# A nanobody against a putative Se/S carrier protein-like domain

The surface covered by this nanobody consists of β-strands and adjoining loops, where a hydrophobic patch lies beside several lysines and the chain's N-terminus. It belongs to a putative Se/S carrier protein-like domain-containing protein from Clostridiaceae. All structures and binding effects described here are computed, and none is measured.

Target sequence: MEKEFHVITFESTHYAIMIEKKLKGKYNVQTIPTPREITASCGLSIMFQNQELDEIIQELINLEVDKNMFDIYKIVKTDKGKKAEQINWR

Starting nanobody: DVQLVESGGGSVQAGGSLRLSCAASGRTSSLVIMAWFRQAPGKEREFVVAISWLFDTISYADSVKGRFTISVDNAKDTVYLQMNSLKPEDTAVYYCAASQKYDPDYTNMDYWGLGTQVTVSS

Structure prediction before any mutation:
Amino acid sequence: MEKEFHVITFESTHYAIMIEKKLKGKYNVQTIPTPREITASCGLSIMFQNQELDEIIQELINLEVDKNMFDIYKIVKTDKGKKAEQINWR
Amino acid sequence: DVQLVESGGGSVQAGGSLRLSCAASGRTSSLVIMAWFRQAPGKEREFVVAISWLFDTISYADSVKGRFTISVDNAKDTVYLQMNSLKPEDTAVYYCAASQKYDPDYTNMDYWGLGTQVTVSS
Repeated sequence: MEKEFHVITFESTHYAIMIEKKLKGKYNVQTIPTPREITASCGLSIMFQNQELDEIIQELINLEVDKNMFDIYKIVKTDKGKKAEQINWR
Repeated sequence: DVQLVESGGGSVQAGGSLRLSCAASGRTSSLVIMAWFRQAPGKEREFVVAISWLFDTISYADSVKGRFTISVDNAKDTVYLQMNSLKPEDTAVYYCAASQKYDPDYTNMDYWGLGTQVTVSS
């Protein structure tokens, strides 16, 4: 079975903290160190499970923040390796 | 839900080897850590080894480094523990554990197997 999960990456720690506060309590999210497969300005990311993707995207759209300040990646782990794919969420 | 089933336990003479398996079933794609713990009679359960898929790290307890090796077959959702150069102090019930959460100290595993007995004779 492949392992898959999503992370939100940020351009700064300020946005990481802001988004964590918004999502925590509503969704099952956890702040983690940014996986090394992802190039991002901030070393913190928010991990969440795949089934929450659509609802979390809607939350981010509704926050009316500059969408250039964060990205969403899907991380997939298989026997052949691990890769991160950027999600077009807008 | 995730279920974990250990197998491969048994009795062996000191210096021998055993290979444990932990088969995971259910919603296994959400797991980020799998680990082995053990509990000897009259002792607290202790960490043996863990693998994290988030960061591709493997962490061994000092008491087993160089003797035990963890490996994974993702196609079967199975984790293996190869135990070499076994000592009587390795005698314990070995538990497979797994988590959907990042937990770098391995203190709050979400799922536990029922355990498999390993007995190492002098």

Numbering is sequential along each chain rather than following an antibody scheme. In the starting model, binder Val32, Leu54, Phe55 and Tyr102 cover the patch formed by target Phe5, Ile32, Pro33 and Met47. Binder Trp53 and Asp56 meet the lysines, while CDR1 and the framework hold the N-terminus. Every replacement is in the binder, and each variant is compared with the reference, the best design so far.

## Ser29→Thr/Ser30→Ala/Leu31→Glu

Computed binding goes down with these CDR1 replacements. In the reference, Ser29 rests against target Met1 and forms a backbone hydrogen bond with target Glu4, while its neighbours only graze the surface. The variant has no reliable pose, and no single replacement can be blamed.

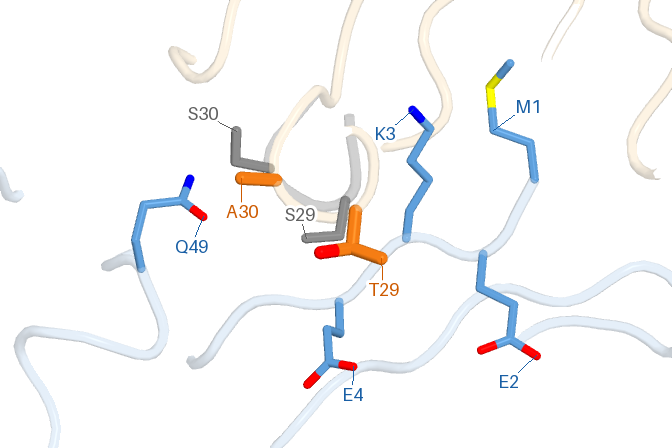
Ser29→Thr and Ser30→Ala near target Met1, Glu4 and Gln49, with old side chains gray, new ones orange and target residues blue. In every panel, a dashed line is a polar contact in that particular model; the text follows the consensus of the predictions, so the two can differ.

## Arg27→Tyr/Ser29→His/Lys101→Tyr

This combination is predicted to be harmful. Arg27 and Lys101 only brush target Gln51 and Gln30, respectively. A histidine ring might crowd the backbone pairing at position 29, but the uncertain placement leaves this speculative.

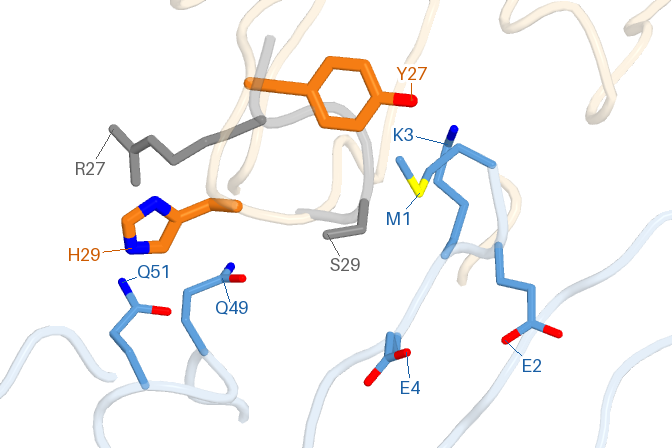
Ser29→His and Arg27→Tyr, overlaid on the reference pose, near target Met1, Glu4 and Gln51.

## Ser30→Val

Valine alone lowers computed binding, and the pose becomes doubtful. Ser30 hardly reaches target Gln49, so contacts do not explain the loss. A β-branched side chain may disturb the loop's shape.

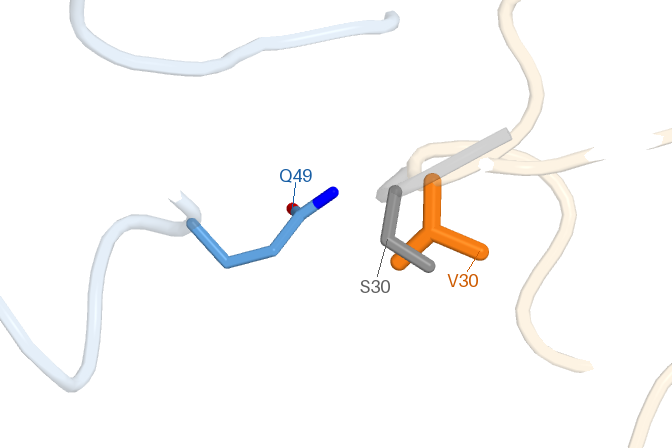
Ser30→Val beside target Gln49.

## Asp56→Glu

Lengthening this CDR2 acid is predicted to be harmful. Asp56 forms salt bridges with target Arg36, Lys77 and Lys82, close to the like-charged target Glu37. Glutamate keeps the charge but yields no dependable pose, suggesting that the carboxylate's reach matters.

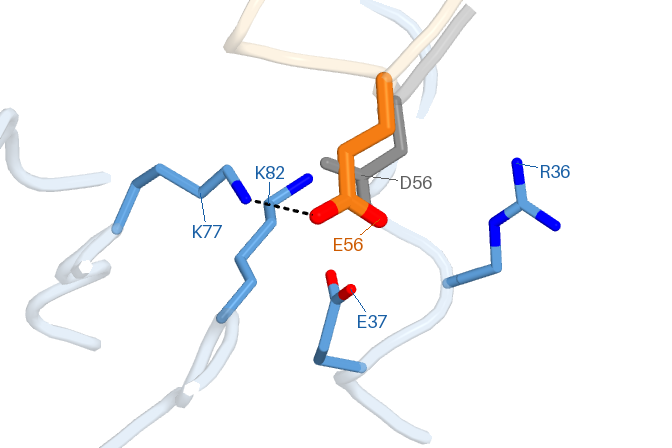
Asp56→Glu among target Arg36, Glu37, Lys77 and Lys82.

## Thr28→Asp/Leu31→Tyr/Asp56→Tyr

Computed binding falls sharply, and the nanobody cannot be placed with confidence. Tyrosine cannot make the salt bridges of Asp56, a plausible cost. However, the variant also alters Leu31 and Thr28, which has a backbone hydrogen bond to target Lys3.

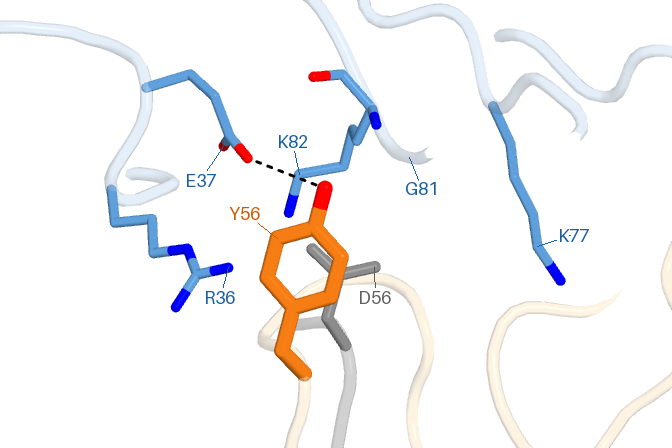
Asp56→Tyr with target Arg36, Glu37, Lys77 and Lys82.

## Val32→Tyr/Lys101→Tyr/Tyr102→Asn

Together these are predicted to be very harmful. Val32 sits against target Phe5, while Tyr102 covers target Ile32 and Pro33 and makes a backbone hydrogen bond to target Gln30. The unsettled pose may reflect crowding at position 32, the missing ring at 102, or both.

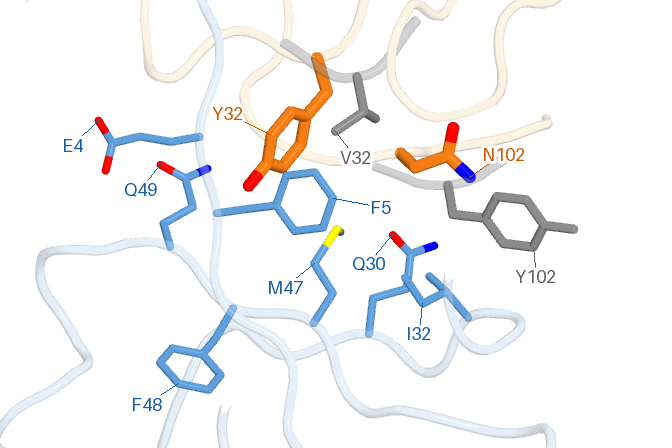
Val32→Tyr and Tyr102→Asn near target Phe5, Gln30 and Ile32.

## Trp53→Phe

Computed binding rises greatly, and this variant becomes the reference. Like tryptophan, phenylalanine lies against target Lys3 and Lys77, whose long aliphatic stems suit an aromatic face. The backbone hydrogen bond from position 53 to target Lys82 is absent in this model.

Nearby, binder Val32 gains contact with target Met47, while binder Leu54 loses its packing on target Ile32 and Met47. The smaller ring may let the loops settle more comfortably, although these exchanges alone do not explain so large a gain.

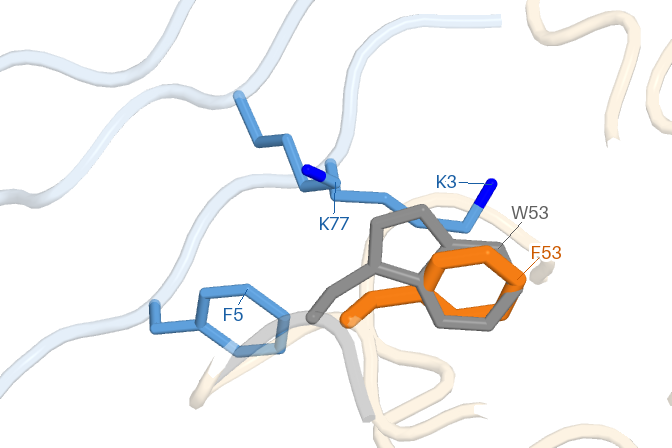
Trp53→Phe with target Lys3, Phe5 and Lys77.

## Leu31→Ile

This replacement is predicted to be harmless but brings no gain, so the reference stays. Both isomers only skim target Lys3 and Phe5. Binder Ser29 loses its packing on target Met1, and binder Asp77 its salt bridge to target Lys3, suggesting that these contacts have some slack.

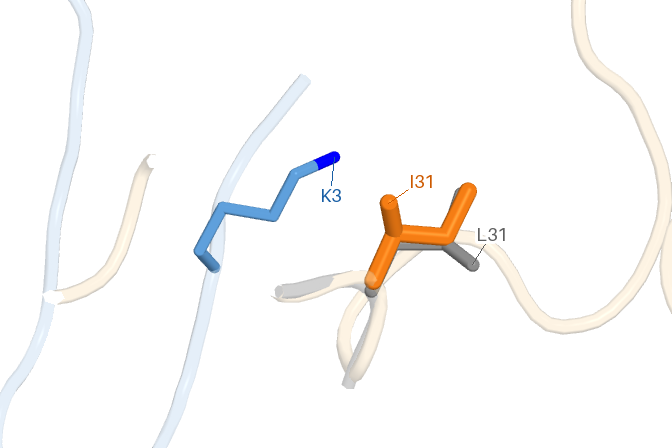
Leu31→Ile beside target Lys3.

## Leu31→Ile/Ser52→Asp/Pro104→Glu

Computed binding is essentially unchanged, and the variant is not kept. Positions 52 and 104 make no lasting target contact before or after, which may be why the added charges are tolerated. Binder Asp77 again loses its salt bridge, and binder Phe55 its packing on target Ile32.

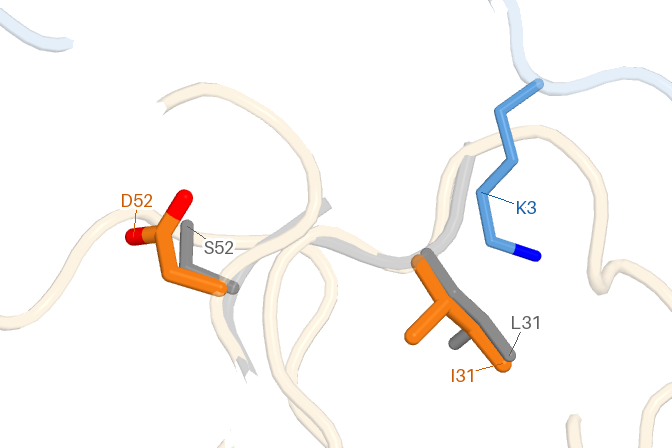
Leu31→Ile and Ser52→Asp, with target Lys3.

## Leu31→Phe/Leu54→Phe/Tyr102→Phe

The three phenylalanines send computed binding steeply down, leaving no trustworthy pose. Leu54 normally rests on target Phe5 and makes a backbone hydrogen bond to target Lys82. A ring may be too bulky there, though the enlarged residue 31 or the lost Tyr102 hydroxyl could also matter.

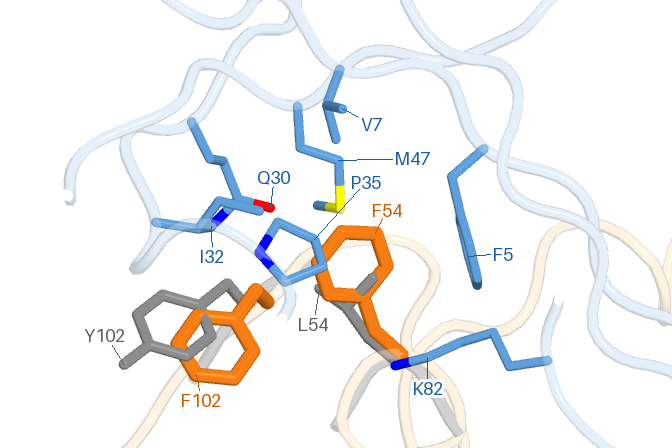
Leu54→Phe and Tyr102→Phe near target Phe5, Ile32 and Lys82.

## Ser29→Phe/Leu31→Tyr/Tyr102→Gly

The predicted effect is severely harmful. Glycine removes the ring that covers target Ile32 and Pro33, while CDR1 gains bulk beside the target's N-terminus. Either could account for the lack of a well-defined complex.

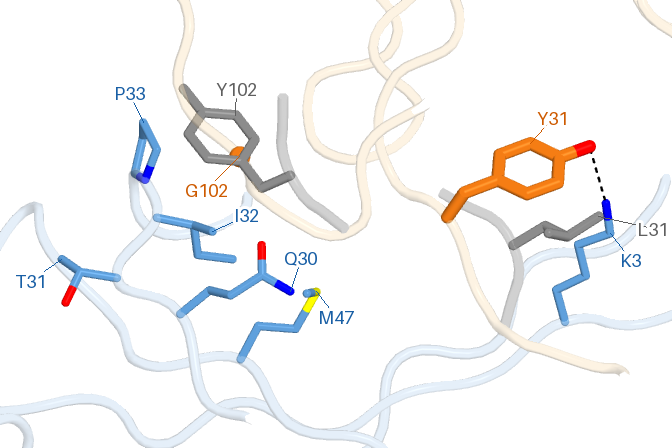
Tyr102→Gly and Leu31→Tyr with target Lys3, Ile32 and Pro33.

## Phe53→Met/Leu54→Ile/Tyr102→Phe

Computed binding drops a long way, and the pose is uncertain. Methionine gives up the flat face against target Lys3 and Lys77, isoleucine moves the branch point beside target Phe5, and residue 102 loses its hydroxyl. All three stay hydrophobic, so hydrophobicity alone seems insufficient.

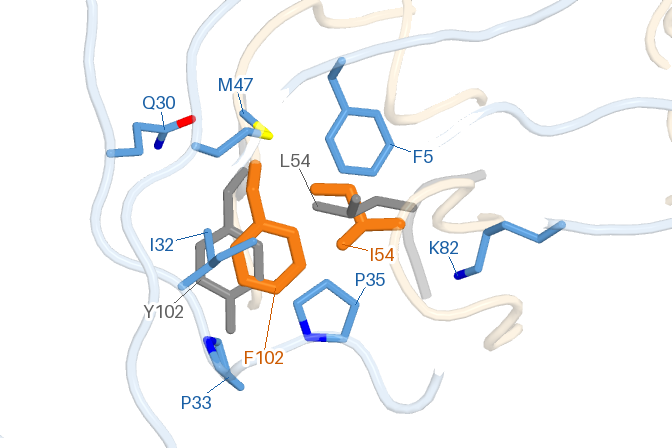
Leu54→Ile and Tyr102→Phe near target Phe5, Ile32 and Pro33.

## Phe53→Trp/Phe55→Tyr/Tyr102→Gln

This set is predicted to be strongly harmful, with no credible placement. Restoring tryptophan reverses the earlier gain and probably contributes. In addition, Phe55 acquires a hydroxyl near its nonpolar partners, target Ile32, Pro33 and Pro35, and position 102 loses its ring.

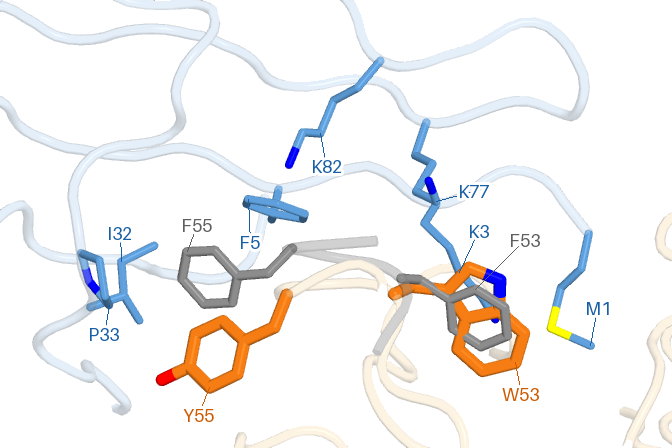
Phe53→Trp and Phe55→Tyr with target Lys3, Ile32, Pro33 and Lys77.

## Phe55→Leu/Lys101→Pro/Tyr102→Gln

Computed binding declines markedly. Both rings covering target Ile32 and Pro33 disappear, and proline constrains the CDR3 backbone. With the pose unresolved, their shares cannot be separated.

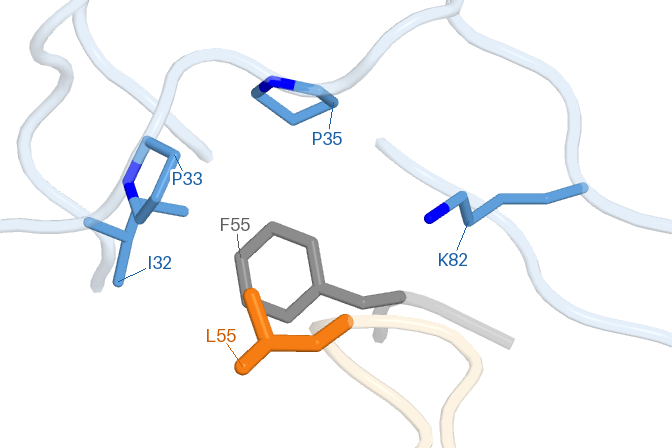
Phe55→Leu near target Ile32, Pro33 and Pro35.

## Phe55→Gly

On its own, glycine is predicted to be very harmful, and no convincing pose remains. It removes the side chain that spans target Ile32, Pro33 and Pro35. Prolines pack well against aromatic rings, so lost packing is the likely cause, perhaps alongside a more flexible CDR2.

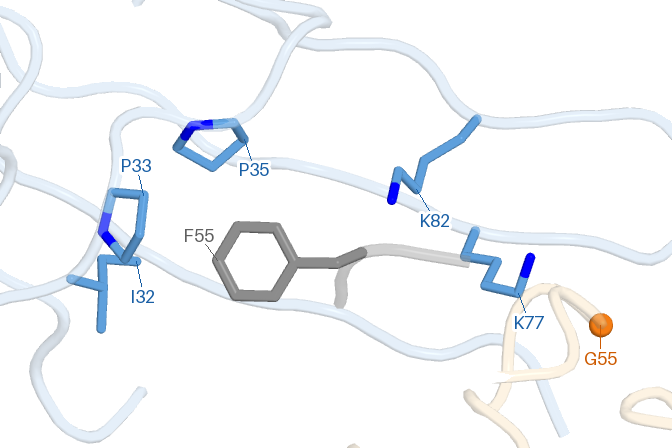
Phe55→Gly, overlaid on the reference pose, with target Ile32, Pro33 and Pro35.

## Lys101→Arg/Asp105→Tyr/Asp110→Gln

Computed binding goes up with these CDR3 replacements, and all three are kept. Lys101 only brushes target Gln30, whereas arginine packs against it and hydrogen-bonds to target Asn28. Its broad guanidinium group suits these polar amides.

Positions 105 and 110 make no sustained target contact in either form. Arginine offers the most direct explanation, but it is not tested alone, and removing two negative charges may also help.

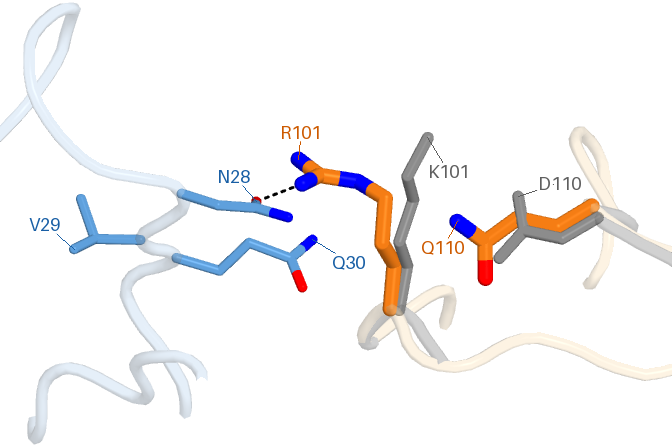
Lys101→Arg and Asp110→Gln, with target Asn28, Val29 and Gln30.

## The resulting design

The best design overall carries Trp53→Phe/Lys101→Arg/Asp105→Tyr/Asp110→Gln. Its predicted binding is far better than that of the starting nanobody, and its interface is modelled with confidence. In this model, the backbone hydrogen bond between binder residue 53 and target Lys82 reappears.

Final nanobody: DVQLVESGGGSVQAGGSLRLSCAASGRTSSLVIMAWFRQAPGKEREFVVAISFLFDTISYADSVKGRFTISVDNAKDTVYLQMNSLKPEDTAVYYCAASQRYDPYYTNMQYWGLGTQVTVSS

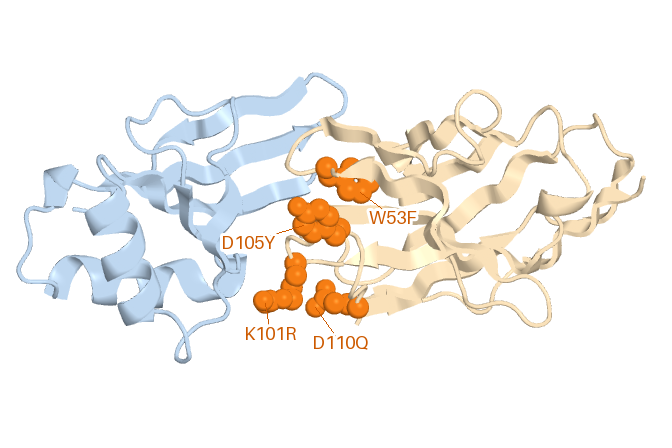
The whole final complex, with the target pale blue, the binder pale orange and side chains that differ from the start as orange spheres.

## What this target wants from a binder

The predictions favor closely fitted cover for the hydrophobic patch. Binder Val32 and Leu54 supply aliphatic side chains against target Phe5, while Phe55 and Tyr102 lay rings over target Ile32 and Pro33. Of these, only Phe55 is tested alone, but every variant replacing Tyr102 fares much worse.

Against the target's lysines, the models prefer phenylalanine to tryptophan at binder position 53, and aspartate to glutamate at 56. At the edges, they retain the backbone pairing of binder Ser29 with target Glu4 and of binder Asn74 with target Met1. They also favor Arg101 beside target Asn28 and Gln30, at least when accompanied by Tyr105 and Gln110.

The changes to avoid, on these predictions, are removing the ring at binder position 55, lengthening the acid at 56 and placing valine at 30. Extra bulk at 29, 31, 32 or 54 is also suspect, although that evidence comes only from combined replacements.